Researcher: The target is the chemotaxis protein CheW from Fibrobacter sp.: MSENLEVNVDNSLLVATFTIDNASFGIDANLVQEVVQVRKNSPVHHAPRYIRGVMNLRGRVITIVDLGEKLSLGEIPHCDENRILIVEWKQEYVGLLVDKITEVVPIEKSLVREPPGNVHGVQASLIAGVFQNASGLLIGLLDTNKILDVDENEYTGVSNIKKE

The starting nanobody, numbered sequentially, is: QVQLVESGGGLVQAGGSLRLSCAASGYTDGIVLQGWFRQAPGKEREGVAAMFLATGYALYADSVKGRFTISRDKGKNTVYLQMDSLKPEDTATYYCAAGSKAGAGLVLQHWGQGTQVTVSS

The two are predicted to dock like this:
């Protein structure tokens, strides 16, 4: 990586953190295009259980992923604090439904540890790493590739596509 | 390339106020997030406040909620941190940071040089 690009200056990462079933997780904050409230959405027939529905965001149809179902932590209940993180992945926009967004934290990548067998009840294969915030709270950093690309694999059975 | 310049730090008595500014210049079109972070001597850098710029959605660390406010002047590409009811525990170097999308999955992070805030009793 060229120093002139200022991308991921050495070992730092900004993480947007949120809760699901009272457990704390996070994703790379730079993937988050915007944060929106939950609105009326349309169901998708024959979609996997973790697809909550689709919504219209300024003319763009956005698939809403229930992260509680995706992580096998149970459906996220309807609550005024719920938020959808609009994430761009592989030139597609996806909405990630969470219980509540909490903060944006900086973390040096050297302080991110390999996950134990599970993190907050989520299998380590869906977790890129674990770290603690300033208050000592354990945060499970989600593996965005595994979270978003699993939908494609479940539908097609295709795998082994290299990701950036 | 994005450049971030903080200003507004200084020495202030406990209970006082300061307003920090973070001016962004260069290629700013891809910035989706700007925020304030701080580091006290001997401690890890921690989040203070951040804003997702598309909707202005703001998040705050619990330790500063109700005392600090992040805001933006879109016309000047500047994000502010209004710090009220300052405590000695707020003493730190305050950094502005921004996150941006560069396409093709690249994630760009930009950091300012920092500005010192010292709160005395």
């Amino acid at each position: 990586m060229s120093e002139n690009l200022e991308v991921n200056v050495d070992n730092s990462l900004l993480v947007a953190t949120f809760t699901i079933d009272n457990a704390s997780f996070g994703i790379d904050a730079n993937l988050v295009q915007e944060v929106v409230q939950v609105r009326k959405n349309s169901p998708v027939h024959h979609a996997p259980r973790y697809i909550r529905g689709v919504m219209n965001l300024r003319g763009r149809v956005i698939t809403i992923v229930d992260l509680g179902e995706k992580l096998s932590l149970g459906e996220i209940p309807h609550c005024d604090e719920n938020r959808i993180l609009i994430v761009e992945w592989k030139q597609e926009y996806v909405g990630l439904l969470v219980d509540k967004i909490t903060e944006v934290v900086p973390i040096e990548k050297s302080l991110v540890r390999e996950p134990p067998g599970n993190v907050h009840g989520v299998q380590a294969s869906l977790i890129a790493g674990v770290f603690q915030n300033a208050s000592g709270l354990l945060i499970g950093l989600l593996d965005t590739n595994k979270i978003l690309d699993v939908d494609e694999n479940e539908y097609t059975g295709v795998s082994n596509i290299k990701k950036e | 390339q994005v450049q971030l310049v903080e200003s507004g730090g200084g020495l202030v008595q406990a209970g006082g106020s300061l307003r920090l500014s973070c001016a962004a210049s260069g290629y700013t079109d891809g910035i989706v997030l700007q925020g304030w972070f701080r580091q006290a001597p001997g401690k890890e850098r921690e989040g203070v406040a951040a804003m997702f710029l598309a909707t202005g959605y703001a998040l705050y660390a619990d330790s500063v909620k109700g005392r600090f406010t992040i805001s933006r002047d879109k016309g000047k590409n500047t994000v502010y941190l209004q710090m009220d009811s300052l405590k000695p525990e707020d003493t730190a170097t305050y950094y502005c940071a921004a996150g941006s999308k560069a396409g093709a999955g690249l994630v760009l992070q930009h950091w300012g040089q920092g500005t010192q805030v010292t709160v005395s009793s």

Modeller: Every structure and binding effect here is a computed estimate, not a measurement.

Researcher: Could F52L with L108V give the binder a tighter hold on the target?

Modeller: No, the predicted hold is far looser. The binder's Phe52, in CDR2, rests against target Val32, Val35 and Val104, while the backbone of its Leu108, in CDR3, hydrogen-bonds to target Asn30. The variant has no reliable placement, and either swap could be responsible.

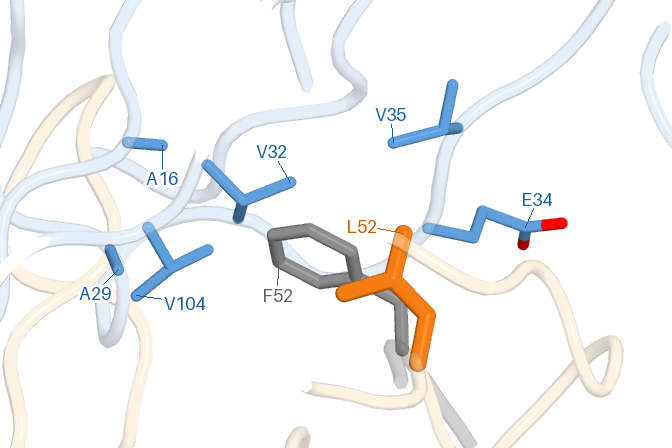
F52L near target Val32, Val35 and Val104, with the old side chain gray, the new one orange and target residues blue. Throughout, dashed lines are the polar contacts of just the one model drawn; the text goes by what most predictions agree on, which may be fewer bonds.

Researcher: Is F52H good or bad for binding?

Modeller: Very bad, by prediction, and the binder no longer docks convincingly. Histidine is smaller and more polar than phenylalanine, so it probably suits those three target valines poorly.

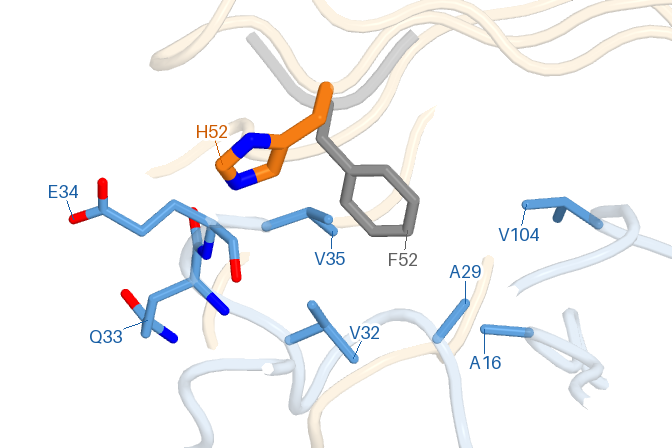
F52H beside target Val32, Val35 and Val104.

Researcher: How would you rate L33V: helps, hurts or neutral?

Modeller: It hurts predicted binding badly. The binder's Leu33, in CDR1, touches target Val104, and with valine the whole pose becomes uncertain. The shorter side chain may give up a contact this particular design depends on.

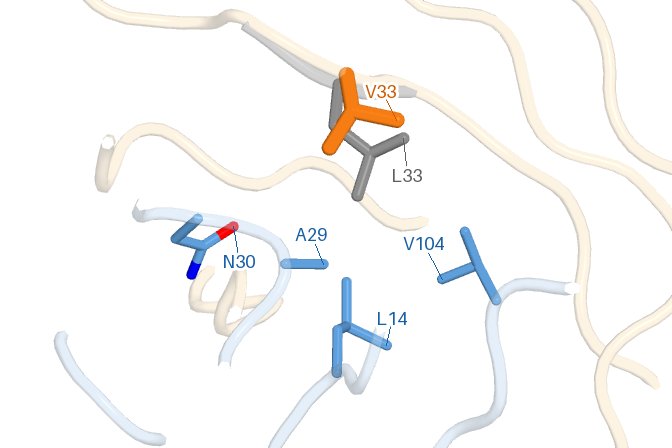
L33V near target Leu14 and Val104.

Researcher: Is there any binding penalty from G105H?

Modeller: Yes, a large predicted penalty, with no dependable pose. The binder's Gly105, in CDR3, has no consistent target contact, so lost contacts there don't explain it. The loop may need glycine's flexibility or small size.

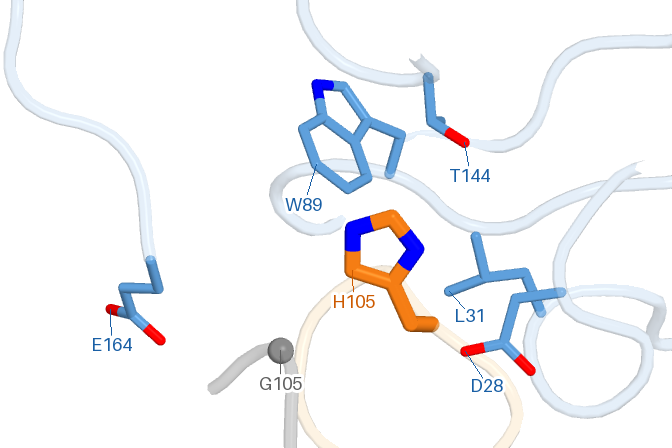
G105H near target Asp28, Leu31 and Trp89.

Researcher: Would L59I with G105P make a stronger or a weaker candidate?

Modeller: Weaker, the prediction suggests. In CDR2, Ile59 keeps leucine's contacts with target Ile101 and Glu103, and Pro105 stays off the target as glycine does. However, the binder's Val107 loses touch with target Asn30. Proline may reshape CDR3, though the two effects can't be separated.

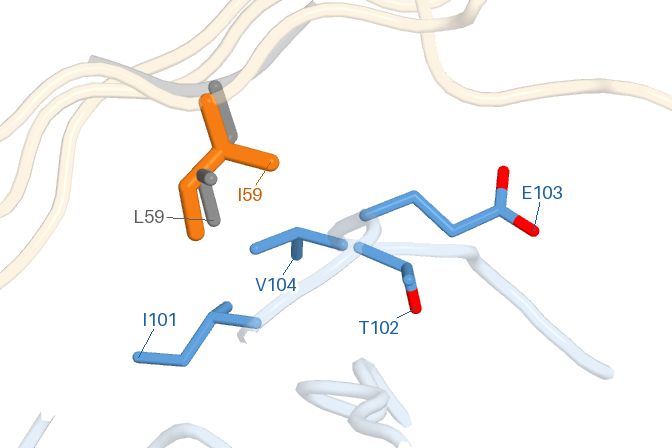
L59I beside target Ile101 and Glu103.

Researcher: What is the impact of L33F on binding strength?

Modeller: Predicted strength drops sharply, and no trustworthy pose remains. Phenylalanine may be too bulky for leucine's place against target Val104. In this design, neither the smaller nor the larger hydrophobic replacement serves.

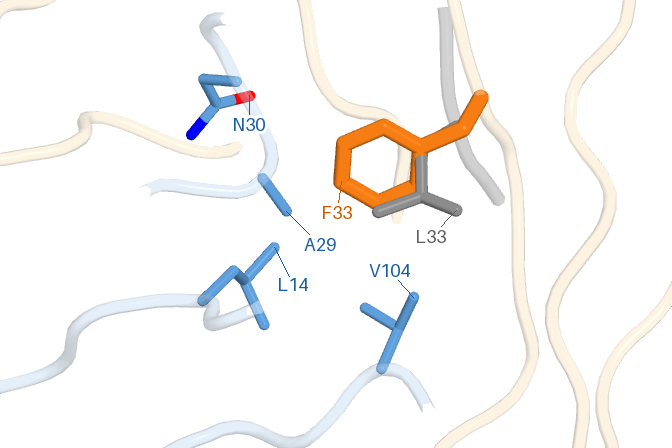
L33F near target Leu14, Ala29 and Val104.

Researcher: Could V32W with F52L tighten the hold?

Modeller: No, the modelled hold is much looser, with no settled docking. The binder's Val32, in CDR1, only grazes target Asn30, Val32 and Gln33. Tryptophan might crowd that spot, while Leu52 might cover the target's valines less well than a ring does. The blame can't be divided.

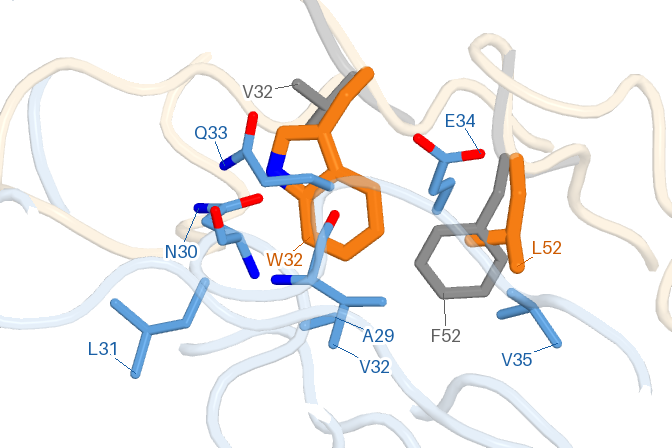
V32W and F52L along target residues Ala29 to Val35.

Researcher: Is L108V alone good or bad for binding?

Modeller: Very bad, as predicted, and the pose is unreliable. Valine could in principle make the same backbone hydrogen bond to target Asn30, so perhaps its branching near the backbone disturbs the loop. This swap could account for the first variant's loss even without F52L.

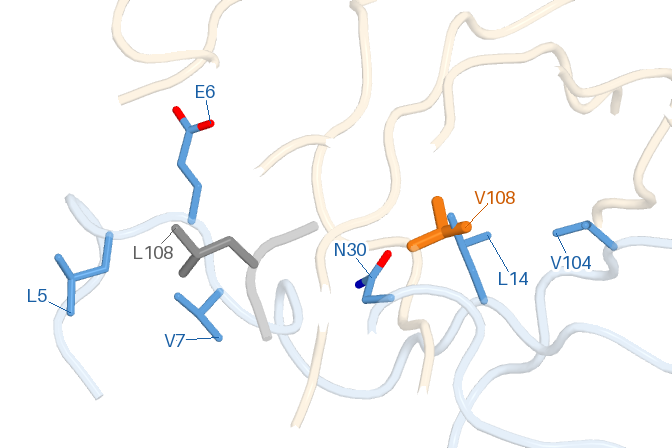
L108V near target Leu14 and Asn30.

Researcher: Does V107P help, hurt or leave things neutral?

Modeller: It helps predicted binding, and this variant becomes the reference. The binder's Val107 leans on target Asn30, whereas Pro107 has no lasting contact. The gains lie elsewhere in CDR3: Ser100 and Ala102 form hydrogen bonds involving backbone with target Asn30, and Lys101 meets target Gln33. Proline restricts the backbone and plausibly holds the loop in a favorable shape.

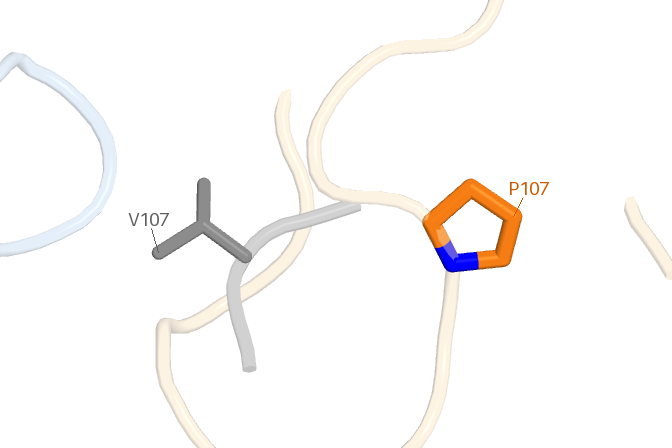
V107P, with no target residue close enough to be drawn.

Researcher: Is there any penalty from L59Q with S100A?

Modeller: Yes, a heavy one in the prediction, which finds no convincing pose. Glutamine puts a polar group where the binder's Leu59 meets target Ile101 and Glu103. The binder's Ser100 has a backbone hydrogen bond to target Asn30, and losing its hydroxyl might unsettle the loop. Either swap could matter.

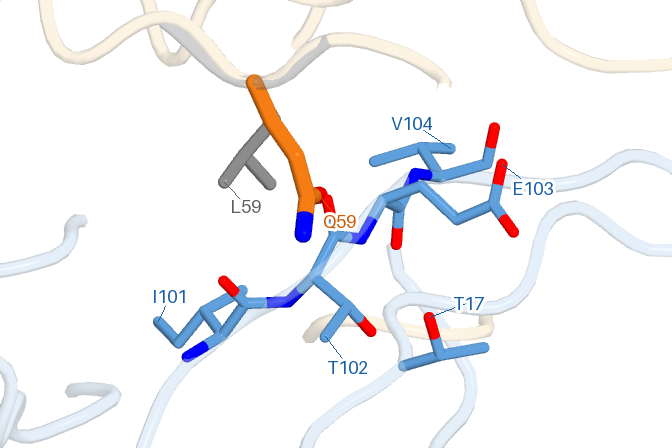
L59Q beside target Ile101 and Glu103.

Researcher: Is a variant with F52L and Q109Y a stronger or a weaker candidate?

Modeller: Far weaker, it seems, with no clear placement predicted. The binder's Gln109, in CDR3, hydrogen-bonds to target Ser12, including its backbone, and lies against target Leu14. Tyrosine probably can't reproduce the amide's bonding geometry, but the ring at binder position 52 is also gone, so the cause is uncertain.

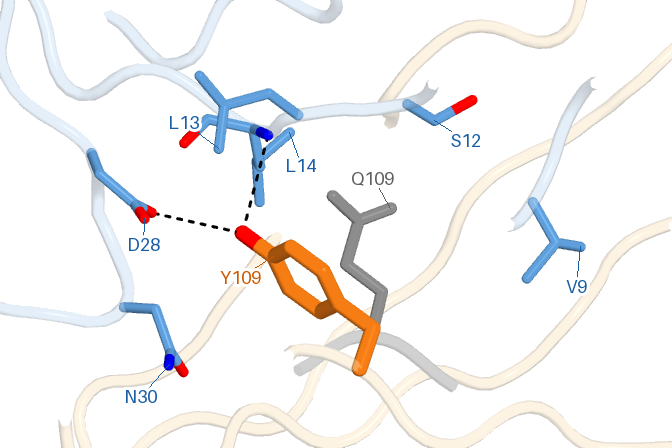
Q109Y near target Ser12, Leu13 and Leu14.

Researcher: What impact do V32T and G99I have on binding strength?

Modeller: Predicted strength increases, and both swaps join V107P in the reference. The binder's Gly99, in CDR3, merely brushes target Asn30, but Ile99 nestles against target Leu14, Ala29 and Asn30. The binder's Thr32 remains peripheral, skimming target Val32 and Gln33. Isoleucine filling a largely hydrophobic space is the likelier cause, though it isn't tested alone.

The pose also shifts. The binder's Tyr57 reaches target Ile101, and its Pro107 reaches Asn30. Binder Thr55, Ser100 and Lys101 lose contacts with target Glu34, Asn30 and Gln33, respectively, and binder Lys65 approaches the like-charged target Lys100.

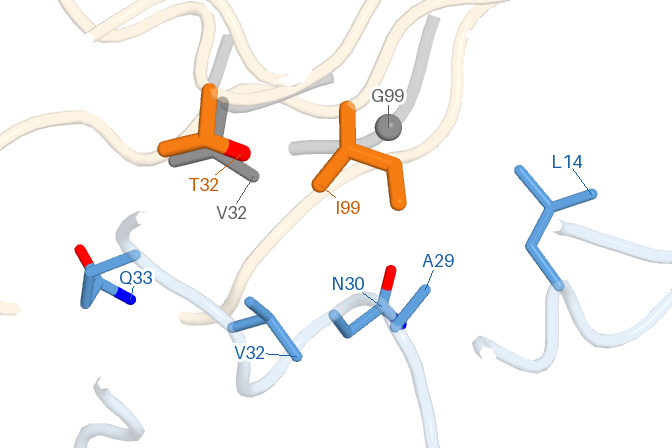
G99I and V32T near target Leu14, Ala29, Asn30, Val32 and Gln33.

Researcher: Could F52Y give a tighter hold?

Modeller: No, the computed hold is looser. The binder's Tyr52 keeps target Val32 and Val35 but trades Val104 for Glu34. The added hydroxyl may nudge the ring away from its hydrophobic seat.

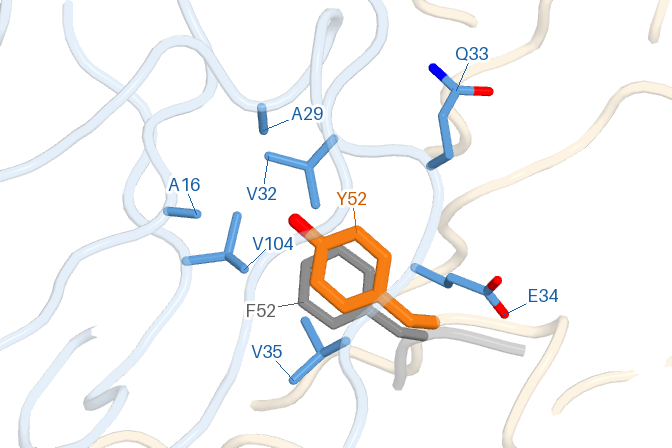
F52Y among target Val32, Glu34, Val35 and Val104.

Researcher: Is F52H with Q109P good or bad for binding?

Modeller: Very bad in the prediction, with no credible docking. F52H is already damaging alone in the starting design. Proline also removes the amide of the binder's Gln109, which bonds to the backbone of target Ser12, but its share of the loss is unknown.

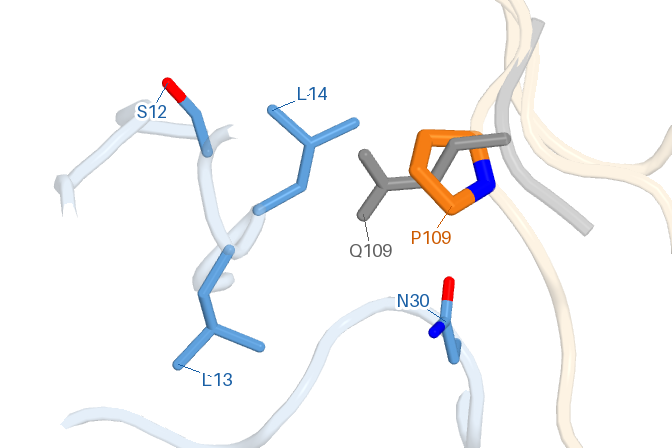
Q109P near target Ser12 and Leu14.

Researcher: How would you rate L33V with Y57F?

Modeller: About neutral for predicted binding, so the reference stays. In CDR2, Phe57 keeps tyrosine's contacts with target Val35, Arg83 and Ile101, suggesting the hydroxyl is dispensable. The binder's Val33 loses target Val104, while its Trp111 picks up target Val9. L33V is far more costly in the starting design. Perhaps Ile99 now supplies enough packing, although Y57F could also compensate.

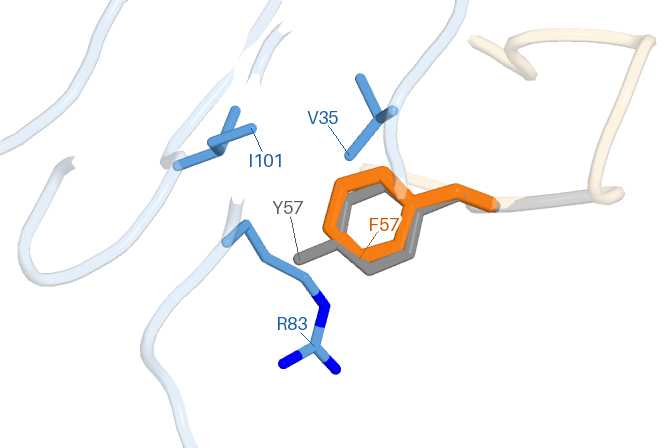
Y57F against target Val35, Arg83 and Ile101.

Researcher: Which design is best overall?

Modeller: The one carrying V32T, G99I and V107P, which has a confidently modelled interface and is predicted to bind far better than the start: QVQLVESGGGLVQAGGSLRLSCAASGYTDGITLQGWFRQAPGKEREGVAAMFLATGYALYADSVKGRFTISRDKGKNTVYLQMDSLKPEDTATYYCAAISKAGAGLPLQHWGQGTQVTVSS

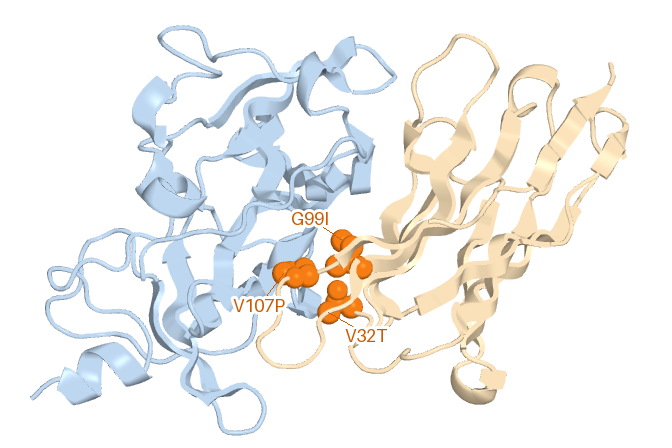
The final complex, with the target pale blue, the binder pale orange and the changed side chains as orange spheres.

Researcher: What does this target want from a binder?

Modeller: The predictions favor hydrophobic cover over the target's strands. On the binder, that means Phe52 against the three valines, Leu33 and framework Phe37 against Val104, an aromatic ring at 57, and Leu59 beside Ile101. Binder Ile99 and Trp111 cover target Leu14.

Polar contacts complete the modelled interface: binder Gln109 and Thr55 bond to the backbone of target Ser12 and Val35, respectively, and binder Lys101 forms a salt bridge with target Glu88.

CDR3 shape also seems important, with Gly105, Pro107 and Leu108 favored. The predictions argue against polar rings at binder position 52, phenylalanine at 33, histidine at 105 and valine at 108. Valine at 33 is tolerated only in the later design, alongside Y57F.